Nanobody replacements against an NTR domain-containing protein

The target, an NTR domain-containing protein from Dreissena polymorpha: MNIANVLLALSAGFFWYGEACRCGIVEERDRYCRAEWAMIGNVVSSTVVGNERIYTVIVRLSLKGNTGYAPVQVYTPTEGSVCGVTLDVNKNYLLAGSYLEKRLHLGLCSIAREMTRKEVYIYSPPYC

The starting nanobody, our first baseline: EVQLVESGGGLVQPGGSLRLSCAASGRAVSDLFMGWFRQAPGQEREFVALIFVVQNYIDYSDSAKGRFTISRDNAKNTVYLQMNSLKPEDTGVYFCAARNPDGREGPYWGQGTQVTVSS

The two are predicted to dock like this:
Amino acid sequence: MNIANVLLALSAGFFWYGEACRCGIVEERDRYCRAEWAMIGNVVSSTVVGNERIYTVIVRLSLKGNTGYAPVQVYTPTEGSVCGVTLDVNKNYLLAGSYLEKRLHLGLCSIAREMTRKEVYIYSPPYC
Amino acid sequence: EVQLVESGGGLVQPGGSLRLSCAASGRAVSDLFMGWFRQAPGQEREFVALIFVVQNYIDYSDSAKGRFTISRDNAKNTVYLQMNSLKPEDTGVYFCAARNPDGREGPYWGQGTQVTVSS
């Protein structure tokens, strides 16, 4: 294999990574059903430690994965190439994600959708 | 299985007060995510106040904050909305609502009670 073929393969790989942060699962129901945990929560603070952003979230409704109702920490990468999630402080969100090292994690195919006070009350999670 | 009956609506002048009651049956109000919504003619039902027992969580709409107070009486299985400093824009049908904390059932709605704020 010549050098040109090797560079083309690497370029294709880089192009693929550039699209890696788009979840191929479009429907929120399917994203929710893949998630290991889900809640409706109010984001009260954020901090950065190393390459991670850590949100403190007040749990309003514990929908999946028995997150409890004590305040929790939700982790997401700060680097764009690792598909981190940005949340605004003092907002309510539908959050659904996975466990990573026993931590609540938001990343690829996670749900992070801002909710109005009405939506917090009336939202019904899908059955899976 | 959860039934909600509102009462306490009526006609009141601007600046006046009303206390709405929502009597629940079928489930204890201490186990429910309870709230008040209102609807003016030709408009969508809008959030007014909520109370969620598990976290002692209470929240109000911007228009209700400072004027309205949601509370409950577990012995009477009833949720209240104390409305003070009433304004014409508070006019509408007030609905009590309830849902389970896990979000699976509900919301359950009462029949509504009319509140009219007019000179």

The starting site spans the target's strand residues Arg60 and Leu61, loop residue Tyr69, the helical stretch from Arg117 to Ile122, and the following loop through Tyr127. Numbering is sequential along each chain, with no antibody scheme. All structures here are computed, so every binding effect is a prediction rather than a measurement.

1. Problem: Where does M34P stand against the baseline in predicted binding? Solution: Ahead, and it becomes the baseline. In CDR1, both methionine and proline only graze target Tyr121. Elsewhere, binder Leu50, Phe52 and Pro107 gain packing on target Tyr121, Val120 and Ile122 respectively, and binder Lys65 no longer sits near the like-charged target Arg117. Proline may help indirectly by restricting the backbone.

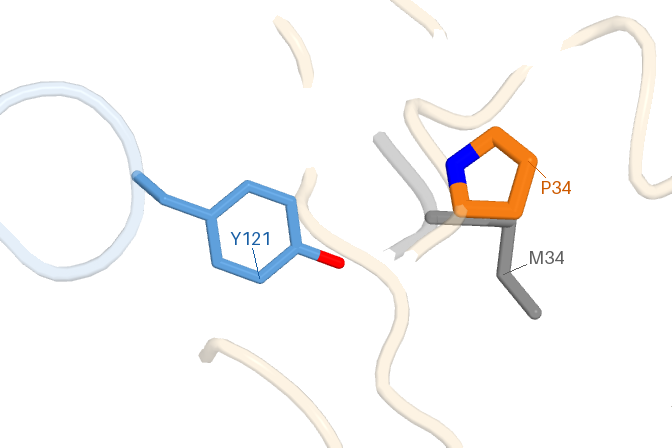
M34P beside target Tyr121, with the old side chain gray, the new one orange and target residues blue. Only one of the repeated predictions is pictured each time, with dashes for its possible hydrogen bonds; the description keeps to bonds found in a majority of the models.

2. Problem: If D59S is made, would you expect a stronger or weaker binder? Solution: Much weaker, by prediction. Asp59 in CDR2 packs against target Arg117 and forms a salt bridge with it, whereas the candidate has no reliable pose. Serine is shorter and uncharged, so losing the charge pair is the likely cause.

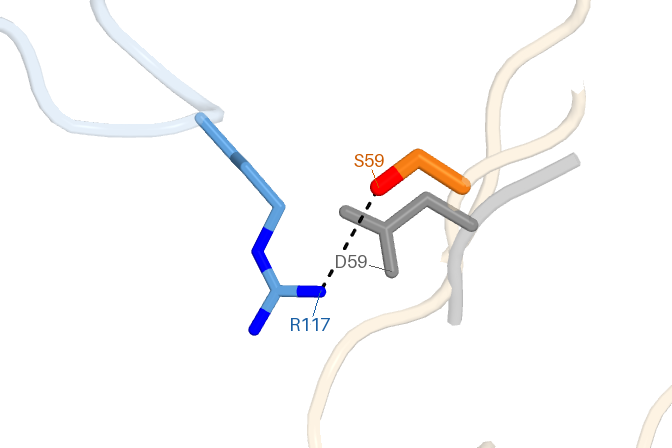
D59S with target Arg117.

3. Problem: True or false: Q55T is predicted to outperform the baseline. Solution: False, they roughly tie, and the baseline stays. Gln55 in CDR2 hydrogen-bonds to the backbone of target Val59; the shorter threonine rests on target Tyr69 instead. Binder Arg99 and Arg104 gain backbone hydrogen bonds to target Val120 and Pro125 respectively, perhaps balancing the loss.

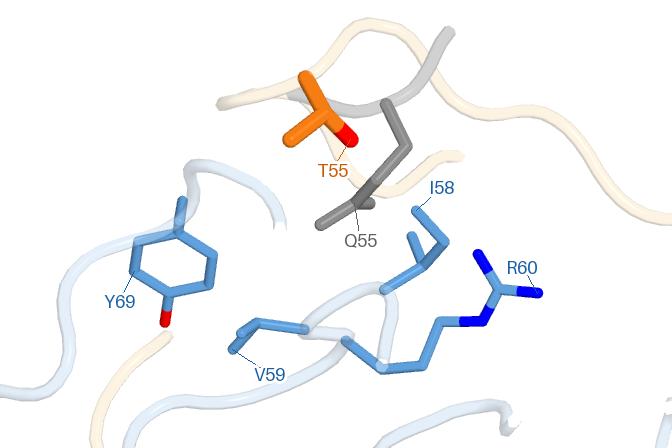
Q55T with target Ile58, Val59, Arg60 and Tyr69.

4. Problem: Do A28P, F33N and P107V together tend to improve or spoil predicted binding? Solution: They improve it greatly, and all enter the baseline. CDR1 position 28 makes no lasting contact either way. Nearby, Asn33 gives up phenylalanine's packing on target Leu61 but keeps the backbone hydrogen bond to target Tyr121. Val107 in CDR3 lies against target Tyr121 and Ile122, as proline does. Binder Phe37, Phe47 and Phe52 add packing along the helix, although Ala97 loses a hydrogen bond. This candidate alone cannot apportion the credit.

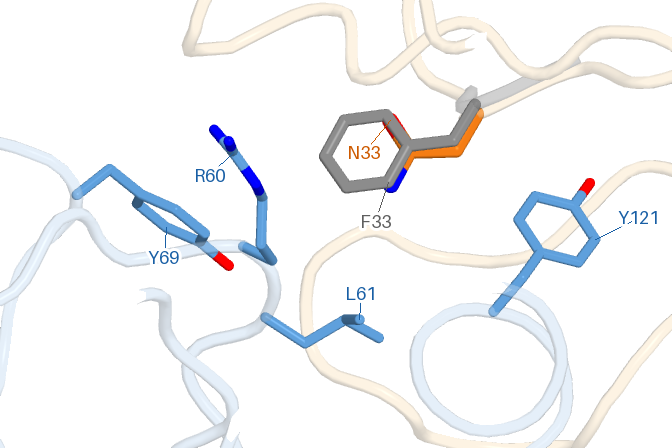
F33N with target Arg60, Leu61, Tyr69 and Tyr121.

5. Problem: What is the predicted binding verdict on P34M, N100F and V107P? Solution: Strongly unfavorable, with no dependable pose. The candidate reverses the adopted replacements at 34 and 107, beside target Tyr121, and puts a large ring in CDR3 where Asn100 only brushes target Leu61. Any of these could disturb the fit.

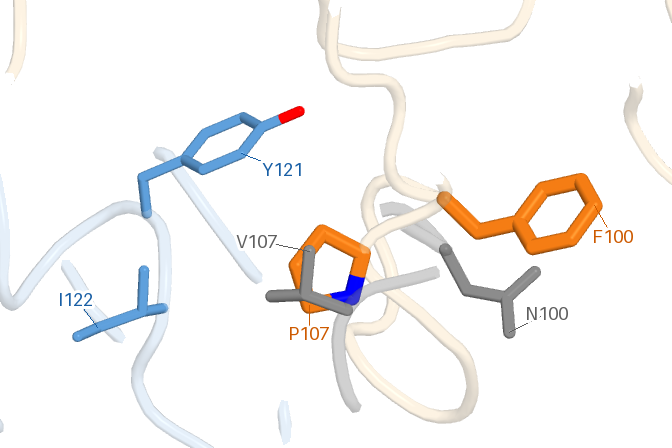
V107P and N100F with target Tyr121 and Ile122.

6. Problem: Is the Y57H, R99L candidate a weaker or stronger modelled partner? Solution: Far weaker, it appears, and no pose is convincing. Tyr57 in CDR2 packs on target Arg60. Arg99 in CDR3 lies against target Leu61 and Tyr121 and hydrogen-bonds to the backbone of Tyr121 and Tyr123. Leucine's side chain cannot donate such bonds, and histidine offers a smaller ring; either may matter.

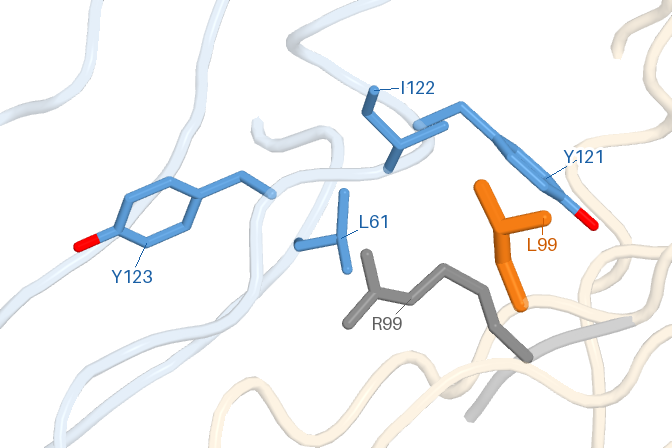
R99L, overlaid on the earlier design's pose, with target Leu61, Tyr121, Ile122 and Tyr123.

7. Problem: Where does Q55T stand against the present baseline in predicted binding? Solution: Behind. Here Gln55 both packs on target Val59 and Arg60 and hydrogen-bonds to their backbone, while threonine reaches only target Tyr69. Glutamine has more contacts to lose than in candidate 3, which may explain why the same replacement now carries a cost.

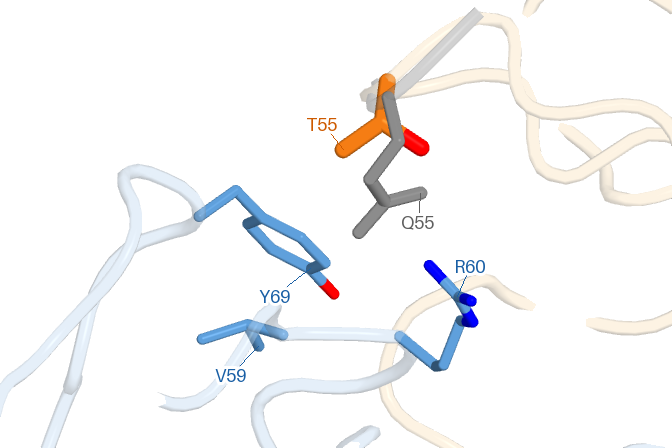
Q55T with target Val59, Arg60 and Tyr69.

8. Problem: With F52I, Y57S and N100G, would you expect stronger or weaker binding? Solution: Much weaker in the model, which finds no trustworthy pose. Phe52 in CDR2 spans target Arg60, Leu61, Val120 and Tyr121, and binder Tyr57 also covers Arg60. Removing both rings plausibly strips away packing, while glycine may loosen CDR3 near target Leu61. These effects are not separated.

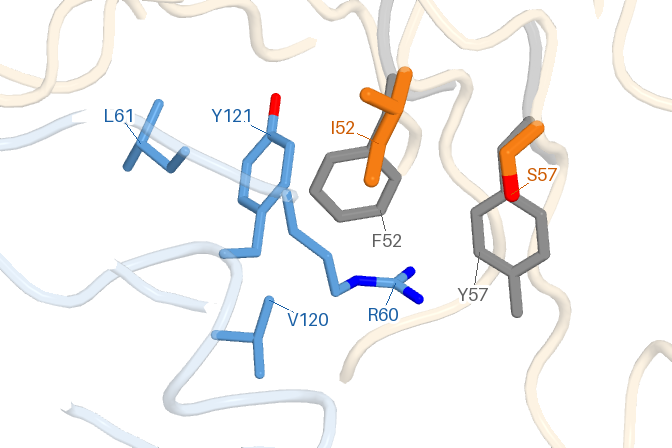
F52I and Y57S with target Arg60, Leu61, Val120 and Tyr121.

9. Problem: True or false: P101N would beat the baseline in predicted binding. Solution: False, they are about level, and proline stays. Pro101 in CDR3 packs on target Tyr69, and its backbone hydrogen-bonds to target Ser62 and Tyr69. Asparagine keeps only the bond to Tyr69. New bonds from the backbone of binder Gly35 and Ala97 to target Tyr121 may compensate.

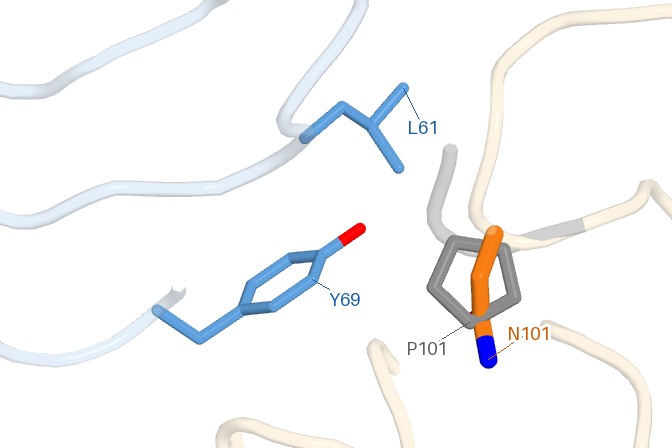
P101N with target Leu61 and Tyr69.

10. Problem: Does V107P alone tend to improve or spoil predicted binding? Solution: It spoils it badly. Both residues touch target Tyr121 and Ile122, but the helix packing that binder Phe37, Phe47 and Phe52 gain in candidate 4 disappears, despite new contacts elsewhere. Valine therefore matters in this baseline, perhaps because proline's constrained backbone changes how the surrounding face meets the helix.

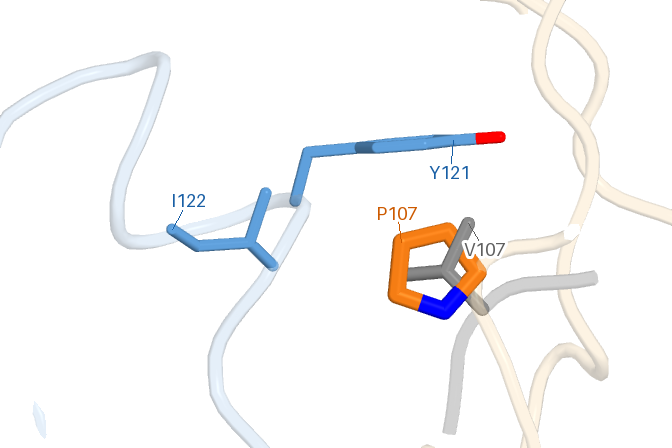
V107P with target Tyr121 and Ile122.

11. Problem: What is the computed binding verdict on V54F, A97F and D102G? Solution: Very unfavorable. Position 54 in CDR2 still packs on target Tyr69, and the CDR3 backbone at 102 still bonds to it. Phe97 in CDR3 meets target Ile122, whereas alanine meets Tyr121. Some contacts form elsewhere, but binder Asn33 loses its bond to Tyr121, and Phe47 and Phe52 lose helix packing. Crowding by Phe97 is one possible, untested explanation.

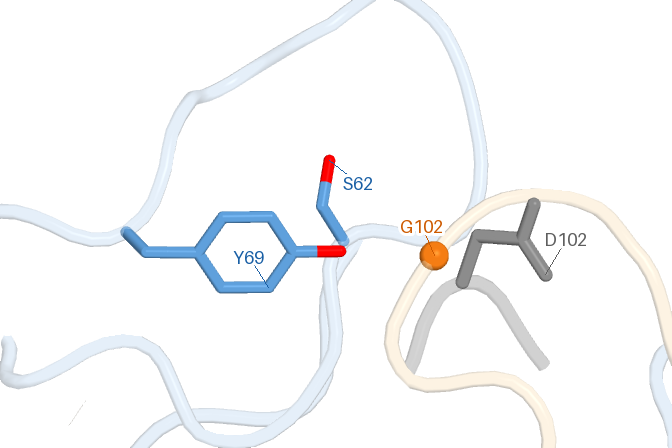
D102G with target Ser62 and Tyr69.

12. Problem: Is the V53P, Q55T candidate a weaker or stronger predicted partner? Solution: Stronger, it appears, and both replacements join the baseline. Position 53 in CDR2 has no persistent contact either way. Thr55 loses glutamine's bond to target Val59 but keeps the Arg60 backbone bond and packs on target Val59, Arg60 and Tyr69. Binder Gly35 and Ala97 gain bonds to target Tyr121, and Arg99 to target Ser124. Since Q55T alone falls behind this same baseline, proline probably shapes the loop to suit threonine.

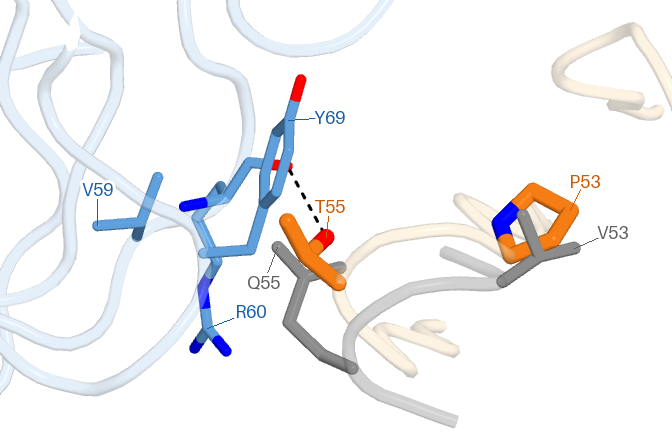
Q55T and V53P with target Val59, Arg60 and Tyr69.

13. Problem: Where does P34A with T55A and Y57L stand against the baseline in predicted binding? Solution: Far behind, without a settled pose. Alanine removes proline's constraint in CDR1. In CDR2, the candidate trims Thr55 and removes the ring of Tyr57, both of which contact target Arg60. Thinner coverage of that strand is plausible, but no single replacement can be blamed.

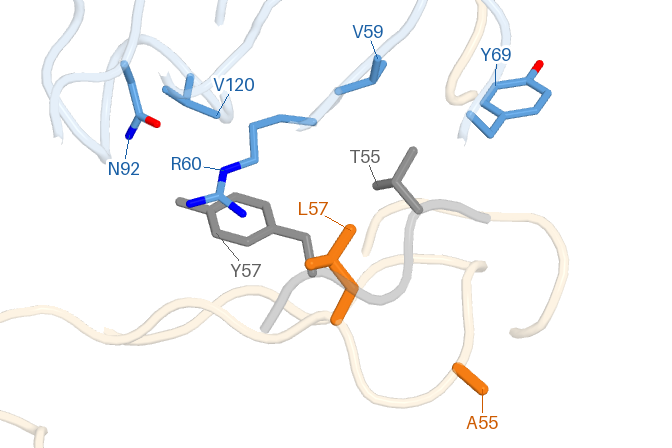
Y57L and T55A, overlaid on the earlier design's pose, with target Val59, Arg60, Tyr69, Asn92 and Val120.

14. Problem: If R99Q and R104Y are made, is stronger or weaker binding expected? Solution: Much weaker, by prediction. Arg99 hydrogen-bonds along the target backbone from Tyr121 to Tyr123, and to Ser124; the shorter glutamine bonds only to Val120 and Tyr121. Further along CDR3, Tyr104 keeps arginine's packing on target Pro125 and Tyr127 and its bond to Pro126, but not that to Pro125. Binder Phe52 and Thr55 also lose packing. Arginine's lost reach at 99 may be the larger cost.

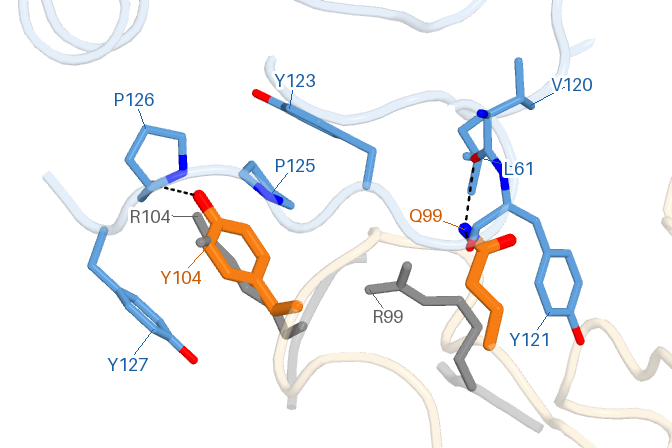
R99Q and R104Y with target Leu61, Val120, Tyr121, Tyr123, Pro125, Pro126 and Tyr127.

15. Problem: True or false: P101N with R104S would outperform the baseline in modelled binding. Solution: False, they roughly tie, so neither is kept. Position 101 now only skims the target with either residue. Ser104 abandons arginine's contacts with target Pro125, Pro126 and Tyr127. Those contacts thus seem dispensable, which strengthens the suspicion of R99Q in candidate 14.

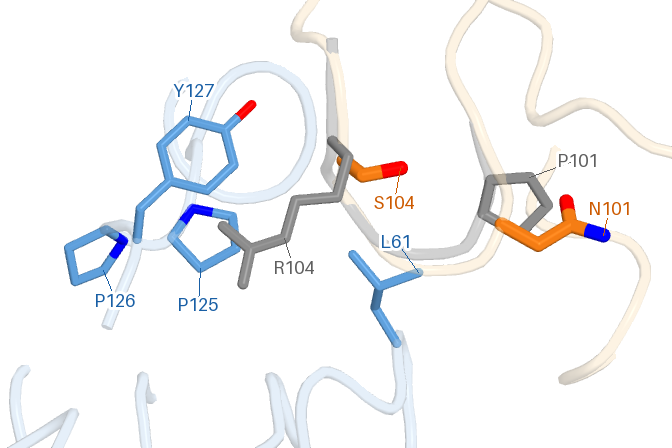
R104S and P101N with target Leu61, Pro125, Pro126 and Tyr127.

16. Problem: Do G35L, Y57E and A98I tend to improve or spoil predicted binding? Solution: They spoil it severely, leaving no credible pose. Gly35 in CDR1 and Ala98 in CDR3 bond to target Tyr121 through their backbones, and bulkier residues may obstruct that close approach. Glu57 could in principle pair with target Arg60, but it sacrifices the tyrosine ring and does not rescue this combination.

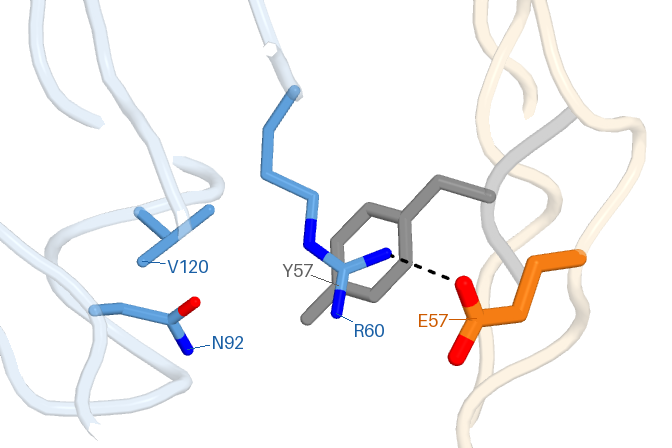
Y57E with target Arg60, Asn92 and Val120.

17. Problem: What is the modelled binding verdict on F52I, Y57Q and D102Y? Solution: Heavily unfavorable. Ile52 touches target Arg60 instead of phenylalanine's Leu61, Val120 and Tyr121. Gln57 exchanges packing on Arg60 for a hydrogen bond to it and contact with target Ile58. Tyr102 reaches target Tyr69, where aspartate hardly meets the target at all. Binder Thr55 also loses hold of the strand. The new contacts apparently cannot repay the lost packing.

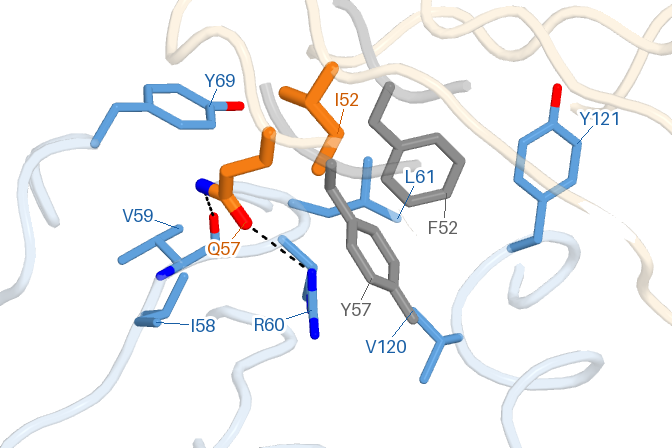
F52I and Y57Q with target Ile58, Val59, Arg60, Leu61, Tyr69, Val120 and Tyr121.

18. Problem: Is the P34L, F52V, T55I candidate a weaker or stronger predicted partner? Solution: Far weaker, it appears, with no reliable pose. Leucine removes the CDR1 proline beside target Tyr121, valine is probably too short to span target Leu61 and the helix as Phe52 does, and isoleucine lacks threonine's hydroxyl beside target Arg60. Their shares of the loss are unknown.

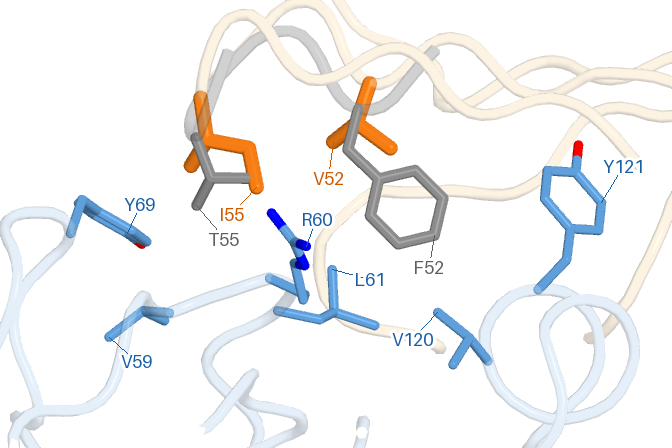
T55I and F52V, overlaid on the earlier design's pose, with target Val59, Arg60, Leu61, Tyr69, Val120 and Tyr121.

The best design is candidate 12, carrying A28P, F33N, M34P, V53P, Q55T and P107V. It has a confidently modelled interface and is predicted to bind far better than the start.

Its sequence: EVQLVESGGGLVQPGGSLRLSCAASGRPVSDLNPGWFRQAPGQEREFVALIFPVTNYIDYSDSAKGRFTISRDNAKNTVYLQMNSLKPEDTGVYFCAARNPDGREGVYWGQGTQVTVSS

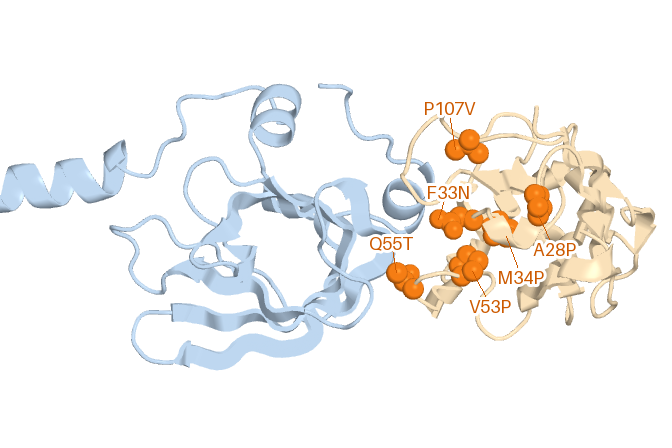
The final complex, with the target pale blue, the binder pale orange and side chains that differ from the start as orange spheres.

The predictions favor a binder that encloses target Tyr121. Hydrophobic Phe37, Leu50, Phe52 and Val107 pack around it, while the binder backbone at 33, 35, 97 and 98 supplies hydrogen bonds. They also favor an acidic residue at 59 facing target Arg117, which binder Phe47 and Asp62 contact too, and a long hydrogen-bond donor, Arg99, along the end of the helix. Proline is preferred at 34, and Pro53 with Thr55 suits the strand at target Val59 and Arg60. Binder positions 101 and 104 appear more tolerant.

The clearest things to avoid are serine at 59, proline at 107, and Thr55 without its supporting proline. Losing the rings at 52 or 57, replacing Arg99, or adding bulk at 35, 97 or 98 also accompanies much weaker predicted binding, though that evidence comes only from combined replacements.